Scientist: The site on this PLAT domain-containing protein from Mariniradius mixes oily and aromatic side chains with charged ones. How can a 71-residue minibinder cover the first kind without stranding the second?

The target reads: MLVLALFSCKRPANEQLQSETEVAKEDTTAFSLDSFTEFPEEVMGCSCYFGLDSAAFAQGQYEFVSDFGETAFVSINGEITKFTRVSREEVDSVTTKSRYENLDFWLSIQLIDGRALDYEVSRMTGKMTLGNKSGKEISVDLFGVCGC

The starting binder reads: NDIEYALRAIRRAKFEIFRLIVQLRIQEYAARRNGDDGDDVDEMERELEELERMRRELKRAEKDLERRLRH

Folding the sequences together gives this model.
């Protein structure tokens, strides 16, 4: 059994194919959900924006930003990444669930309406789950506001 | 036209000021919870009053321009 000869022949081409397959699998199964500080310029007017807690939010550190409608943003692997809403459900008078998707990921957002800060502004808490097609998921708590 | 351009600029400025007001209100709340009632909280309140004044002026300018578009 000449294992060395098989490995040598496989390494130049098949190792590259094996590495590409392994890298592609790692790209679809491993990711990070990050905080970001730059407010997306696409979002003007009515919006929701959340951090991990009240301290993070007060320092302008966000986990999720949306335009009240079809578009949301989170940072994945350090890159602010755009999502489109695919469904929204009012669970009760203060609780909503929304789902957003793009080609590689999905987001599930559950928000609980808290106390109003202003006529047009509500404080909110919630949970966000980010997942990919391979079944990997990351969940975080959210604190922030929705308003005009 | 010049009125429509000015209106878009005012709306953008109004949104940015609104975001600053919200951030500062949350910062002030956190500072008060930590027992900080000194010069920092007083300065935050002065900044909030100035930002609210700017927001009111922008709302007034917005309404004036909207009226001009109707005529």
């Amino acid at each position: 059994m000449l294992v060395l000869a098989l490995f040598s022949c496989k390494r130049p081409a098949n190792e590259q194919l094996q590495s590409e397959t392994e890298v592609a699998k790692e790209d679809t199964t491993a990711f990070s959900l990050d905080s970001f500080t730059e407010f997306p310029e696409e979002v003007m007017g009515c919006s929701c924006y959340f951090g991990l807690d009240s301290a993070a939010f007060a320092q302008g550190q966000y986990e999720f930003v949306s335009d009240f409608g079809e578009t949301a943003f989170v940072s994945i692997n350090g890159e602010i990444t755009k999502f489109t809403r695919v469904s929204r459900e009012e669970v009760d008078s203060v609780t909503t669930k929304s789902r957003y998707e793009n080609l590689d990921f999905w987001l599930s957002i559950q928000l609980i309406d808290g106390r109003a800060l202003d006529y047009e502004v509500s404080r909110m808490t919630g949970k966000m789950t980010l997942g990919n097609k391979s079944g990997k998921e990351i969940s975080v708590d959210l604190f922030g506001v929705c308003g005009c | 036209n010049d009125i429509e351009y000015a209106l878009r600029a005012i709306r953008r400025a109004k949104f940015e000021i609104f975001r600053l007001i919200v951030q500062l209100r949350i910062q002030e709340y956190a500072a008060r919870r930590n027992g900080d009632d000194g010069d920092d909280v007083d300065e935050m309140e002065r900044e909030l009053e100035e930002l609210e004044r700017m927001r009111r002026e922008l709302k007034r300018a917005e309404k004036d321009l909207e009226r001009r578009l109707r005529h």

Colleague: By matching shape and charge locally. All structures and outcomes here come from a prediction model, not measurement, and real binding may differ.

Scientist: The binder starts without a reliable pose, so its original contacts are unknown. What is the predicted verdict on Phe18Leu/Val22Ile, in its first helix: help, hindrance or neither?

Colleague: Neither, really. Both positions stay hydrophobic and the pose stays uncertain. The starting design remains the baseline.

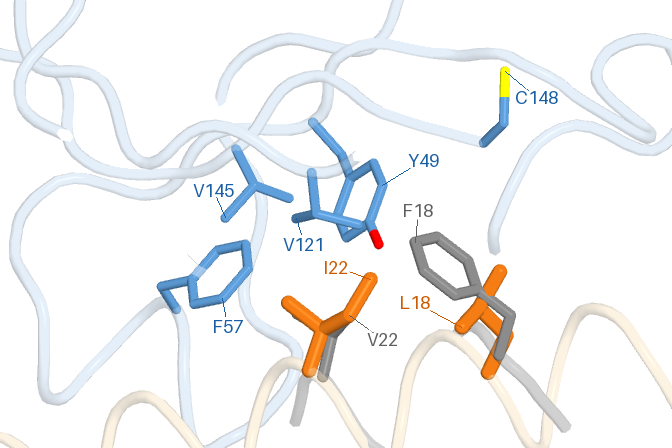
Phe18Leu/Val22Ile with target Tyr49, Phe57 and Val121; old side chains are gray, new ones orange and target residues blue. Only one of the repeated predictions is pictured each time, with dashes for its possible hydrogen bonds; only those that persist from model to model count as bonds in the text.

Scientist: With Phe15Tyr/Gln23Lys, on the same helix, is predicted binding tightened or loosened?

Colleague: Loosened, by the look of it. The pair adds a hydroxyl and a positive charge, but without a dependable pose neither can be blamed.

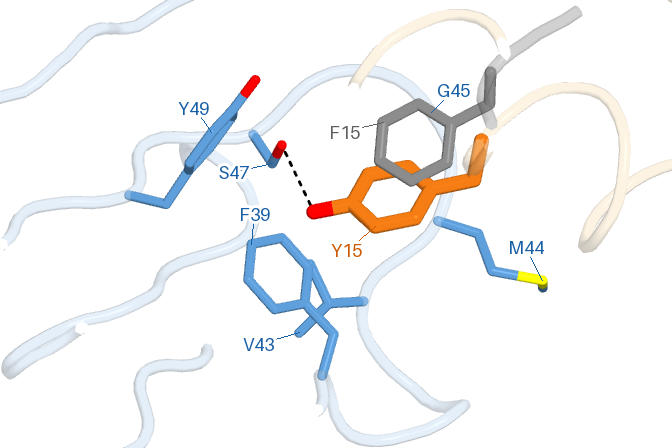
Phe15Tyr with target Phe39, Val43 and Met44.

Scientist: Will Arg12Leu/Phe15Tyr let the binder engage more strongly in the model?

Colleague: No, less strongly, and it is still unplaced. Both losing pairs contain Tyr15, which casts suspicion without isolating it.

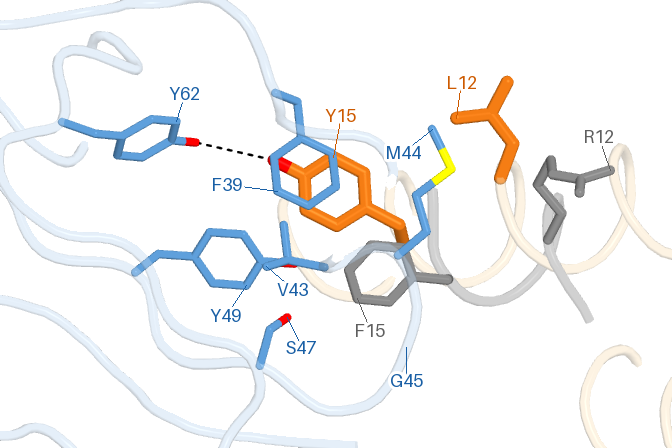
Arg12Leu/Phe15Tyr with target Phe39, Val43 and Met44.

Scientist: Could Arg55Tyr, in the second helix, boost predicted affinity?

Colleague: No, it likely stays level. The ring that replaces the charge finds no lasting contact with the target.

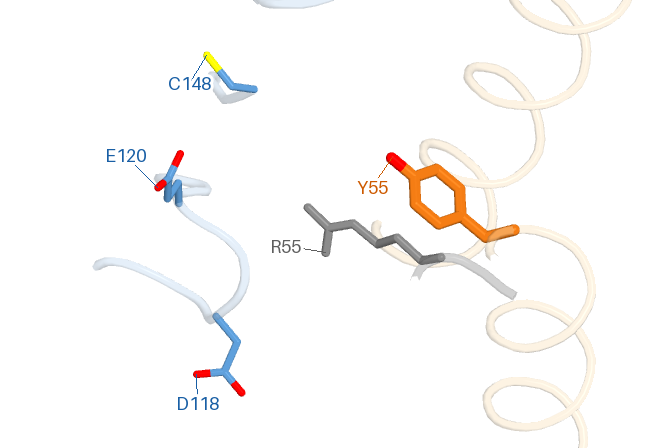
Arg55Tyr with target Asp118, Glu120 and Cys148.

Scientist: Back in the first helix, is Arg25Asn/Gln27Ile expected to help or hinder?

Colleague: Neither. Removing a charge and adding a hydrophobic group leaves the docking unresolved.

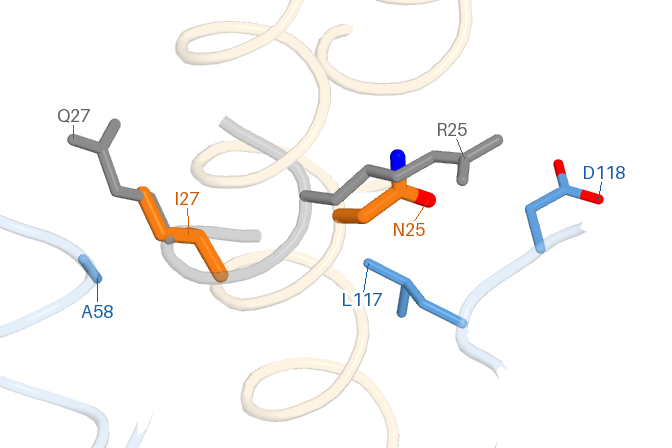
Arg25Asn/Gln27Ile with target Ala58, Leu117 and Asp118.

Scientist: Does Arg19Pro/Gln23Glu tighten or loosen modelled binding?

Colleague: It loosens it. There are no trustworthy contacts to read, though proline lacks a backbone NH and may disrupt the helix.

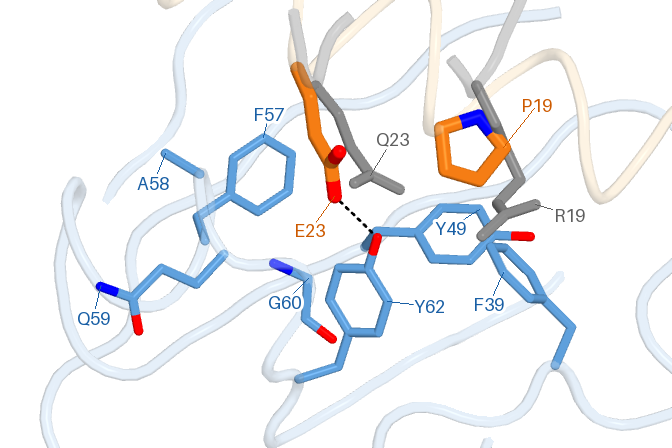
Arg19Pro/Gln23Glu with target Phe39, Tyr49 and Tyr62.

Scientist: Will Arg19Phe alone strengthen predicted engagement?

Colleague: No, it weakens it, with the pose still unclear. Phenylalanine and proline both give up arginine's charge and hydrogen-bond donors, so those may matter here.

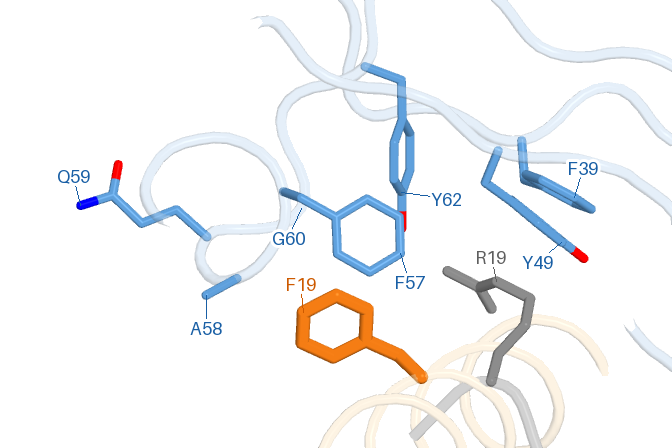
Arg19Phe with target Phe39, Tyr49 and Tyr62.

Scientist: Could Phe18Tyr/Val22Leu raise the computed affinity?

Colleague: No, it likely reduces it. Both side chains grow, but no settled pose shows whether crowding is responsible.

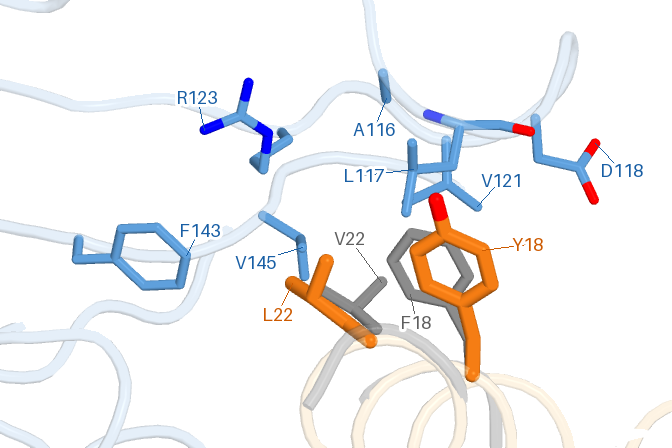
Phe18Tyr/Val22Leu with target Val121, Phe143 and Val145.

Scientist: What is the model's verdict on Val22Leu/Ile26Tyr?

Colleague: A hindrance, again without a clear placement. Leu22 is shared with the previous step, although its partners could also be at fault. The baseline is still the starting design.

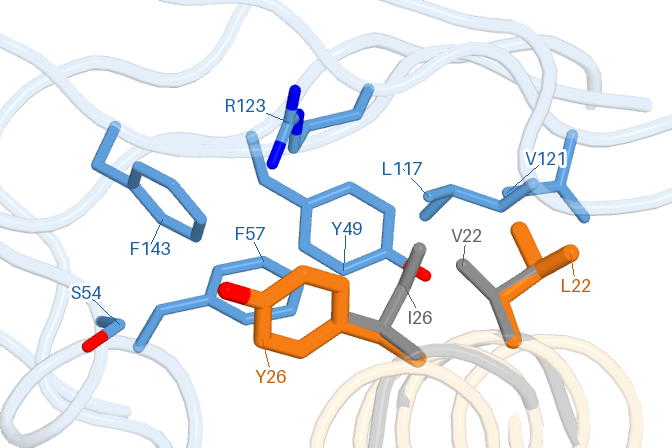
Val22Leu/Ile26Tyr with target Tyr49, Phe57 and Phe143.

Scientist: With Gln23Tyr, also in the first helix, is binding predicted to be tighter or looser?

Colleague: Tighter, by the look of it. Tyr23 rests against the target's Ala58, in a helix. A broad ring covering that methyl group may give the binder a foothold, which the charged lysine and glutamate would suit less well. This becomes the baseline.

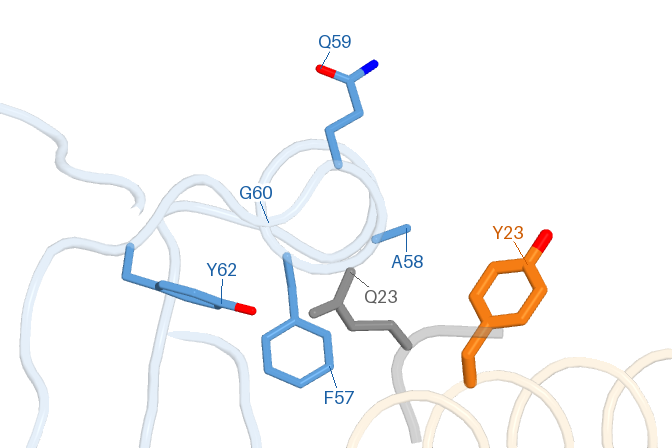
Gln23Tyr with target Phe57, Ala58 and Tyr62.

Scientist: The binder's Ala30 and Arg33, late in the first helix, hold no stable contact with the target. Will Ala30Ile/Arg33Gly make modelled engagement stronger?

Colleague: Yes, far stronger, and both are carried forward. Ile30 only grazes the target's Ser54 and Ala58, and Gly33 makes no steady contact, but the pose shifts. The binder's Phe15 now meets target Val43, and its Ile21 meets target Asp118. Its Arg19 gains a hydrogen bond to target Tyr49 while losing packing against Tyr62. The gain probably reflects a better seating of the whole helix, and neither substitution can take sole credit.

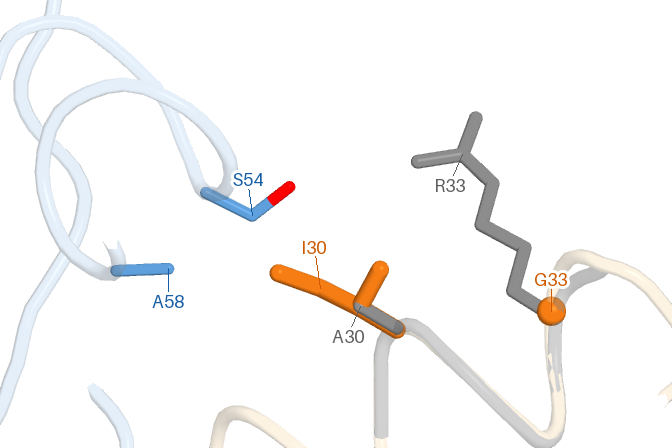
Ala30Ile/Arg33Gly with target Ser54 and Ala58.

Scientist: In this baseline, the binder's Val22 nestles against target Tyr49, Phe57 and Val145, and its Ile26 against target Phe57, Ala58 and Phe143. Could Val22Gln/Ile26Thr boost predicted binding?

Colleague: No, it likely reduces it sharply, and the pose is no longer dependable. Two polar groups now face a hydrophobic patch, probably shedding water for little return. This step cannot separate their effects.

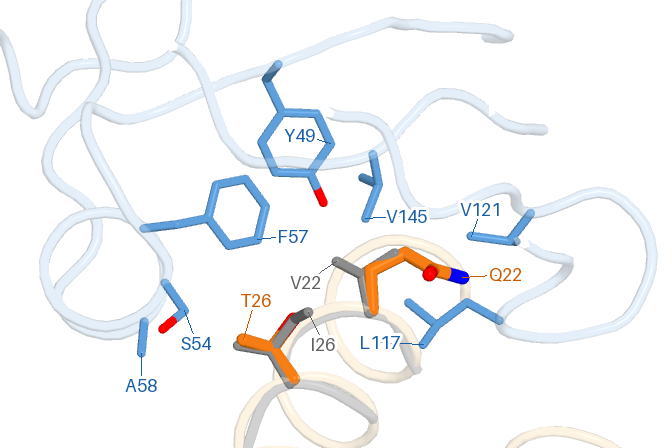
Val22Gln/Ile26Thr with target Tyr49, Phe57 and Val145.

Scientist: The binder's Gln27 just brushes target Ala58. Is Gln27Leu a predicted help or hindrance?

Colleague: Neither, really. Leucine brushes it just as lightly. The binder's Tyr29 gains contact with target Arg123, while its Ile26 loses target Ala58. Position 27 seems too peripheral for extra hydrophobicity to pay, and the baseline stands.

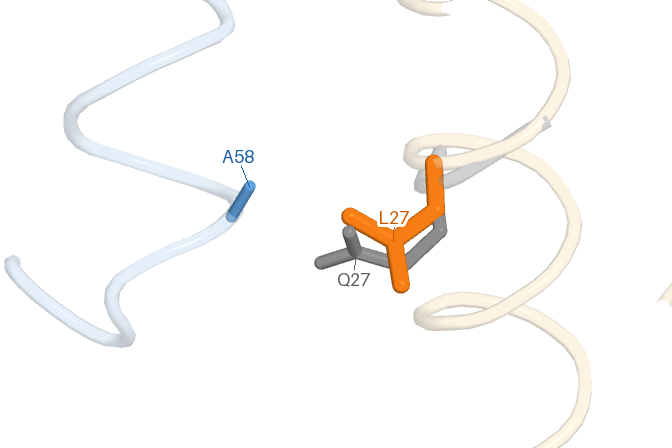
Gln27Leu with target Ala58.

Scientist: Val22Met/Ile26Tyr alters the two residues flanking target Phe57 again. Is computed binding tightened or loosened?

Colleague: Greatly loosened, and the binder loses its defined placement. These side chains offer ample nonpolar surface, so size or shape may be the problem. At position 22, only isoleucine, branched like valine, has appeared without a loss, and that was before the pose settled.

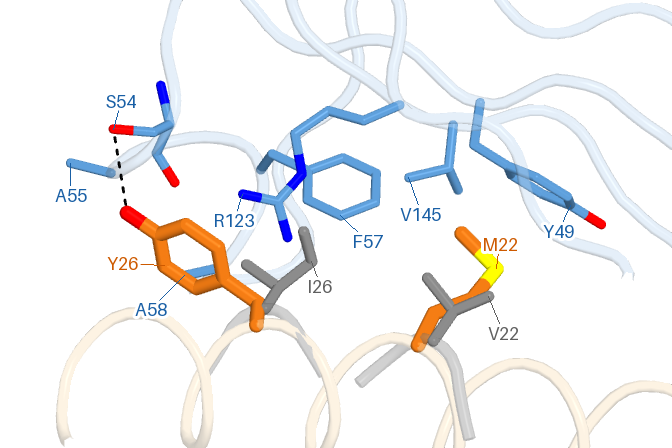
Val22Met/Ile26Tyr with target Tyr49, Phe57 and Val145.

Scientist: The binder's Arg12 leans on target Met44, and its Phe15 fits against the target's loop residues Phe39, Val43, Met44 and Gly45. Will Arg12Gln/Phe15Lys engage more strongly in the prediction?

Colleague: No, far less strongly. Gln12 has no steady partner, while Lys15 touches target Met44 and forms a salt bridge with Glu41. The pose moves, and the binder's Phe18 leaves target Val121, Gly147 and Cys148 for Phe39 and Met44. An exposed salt bridge apparently cannot repay the lost packing.

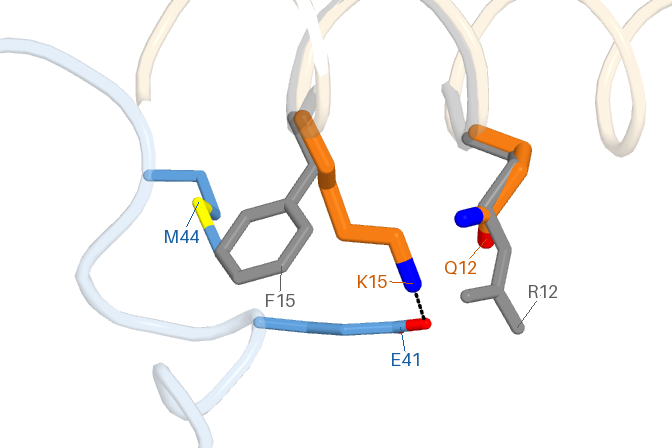
Arg12Gln/Phe15Lys with target Glu41 and Met44.

Scientist: The binder's Arg25 lies along target Leu117, hydrogen-bonds to its backbone and pairs with Asp118. With Phe15 in its loop as before, could Phe15Tyr/Arg25Lys boost expected affinity?

Colleague: No, it likely falls a long way, and no reliable pose survives. The hydroxyl may fit poorly in that loop, consistent with both earlier Tyr15 pairs. Lysine keeps the charge but may not bridge backbone and carboxylate as arginine does. Either could be responsible.

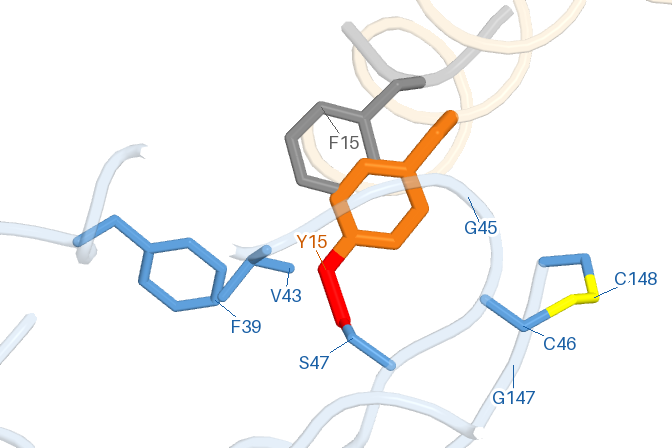
Phe15Tyr with target Phe39, Val43 and Gly45.

Scientist: Phe15Asp changes only the ring sitting in that loop. What is the predicted verdict?

Colleague: A major hindrance. Asp15 touches target Met44 and hydrogen-bonds to the Gly45 backbone, but no longer reaches Phe39 or Val43. The binder's Arg12 also loses target Met44, and its Arg19 loses target Tyr49. This isolates position 15, where a nonpolar ring seems to support its neighbours' contacts too.

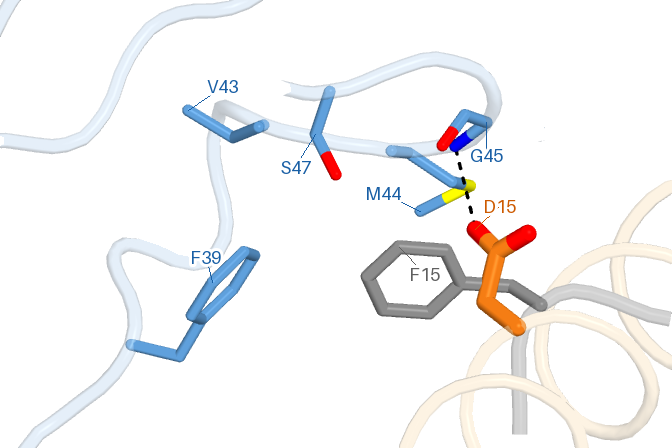
Phe15Asp with target Phe39, Val43, Met44 and Gly45.

Scientist: The binder's Ile26 still touches target Phe57, Ala58 and Phe143, and its Tyr29 also lies against Phe143. With Ile26Thr/Tyr29Glu, is modelled binding tightened or loosened?

Colleague: Tightened, by the look of it, so both are kept. Thr26 retains target Phe57 and Ala58 and hydrogen-bonds to Arg123. Glu29 forms salt bridges with the target's Arg115 and Arg123, on its strands. Both give up Phe143, but satisfying those arginines apparently outweighs that, though the credit cannot be divided. Since Thr26 can be accommodated, the earlier Val22Gln/Ile26Thr loss may stem from Gln22, or from threonine lacking Glu29's support.

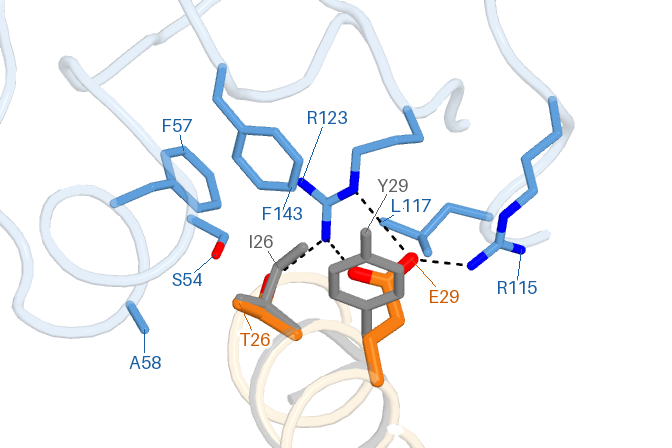
Ile26Thr/Tyr29Glu with target Phe57, Ala58, Arg115 and Arg123.

Scientist: Which design comes out best overall?

Colleague: The one carrying Gln23Tyr/Ile26Thr/Tyr29Glu/Ala30Ile/Arg33Gly. It is predicted to bind far better than the start, with a confidently modelled interface.

Its sequence is: NDIEYALRAIRRAKFEIFRLIVYLRTQEEIARGNGDDGDDVDEMERELEELERMRRELKRAEKDLERRLRH

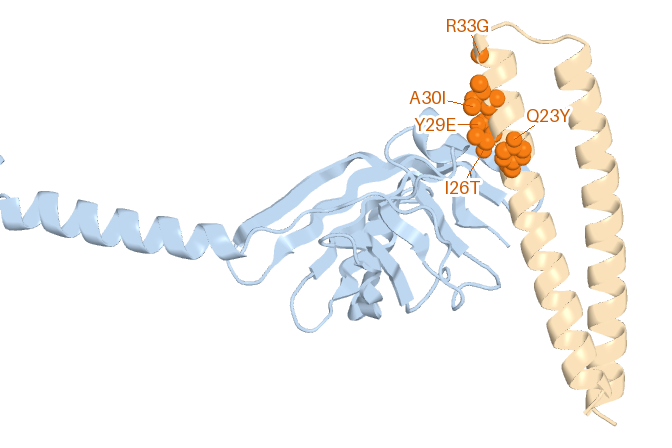
The final complex, with the target pale blue, the binder pale orange and side chains that differ from the start as orange spheres.

Scientist: What does this target want from a binder?

Colleague: The predictions favor a helix with a closely fitted hydrophobic core. Binder position 15 suits phenylalanine, against the target loop around Val43. Phe18 covers target Tyr49, Val121, Gly147 and Cys148, and compact, branched Val22 fits among target Tyr49, Phe57 and Val145. The binder's Arg12 and Ile21 add flanking packing.

Around that core they favor polar groups with specific partners. The binder's Arg19 hydrogen-bonds to target Tyr49 and Tyr62, its Arg25 pairs with target Asp118, and its Thr26 and Glu29 together answer the target's Arg115 and Arg123. From the second helix, Arg55 reaches target Glu120 and the Tyr119 and Cys148 backbones, while the binder's Glu52 sits near target Asp118, a possible repulsion left untested. Tyr23 and the Ile30/Gly33 pair came with gains but make no notable final contacts, so their role may be indirect.

The predictions argue against charge at binder position 15 and against replacing Arg19 with phenylalanine. Less certainly, because these came only in pairs, they disfavor tyrosine at 15 or 26, proline at 19, and longer or polar side chains at 22.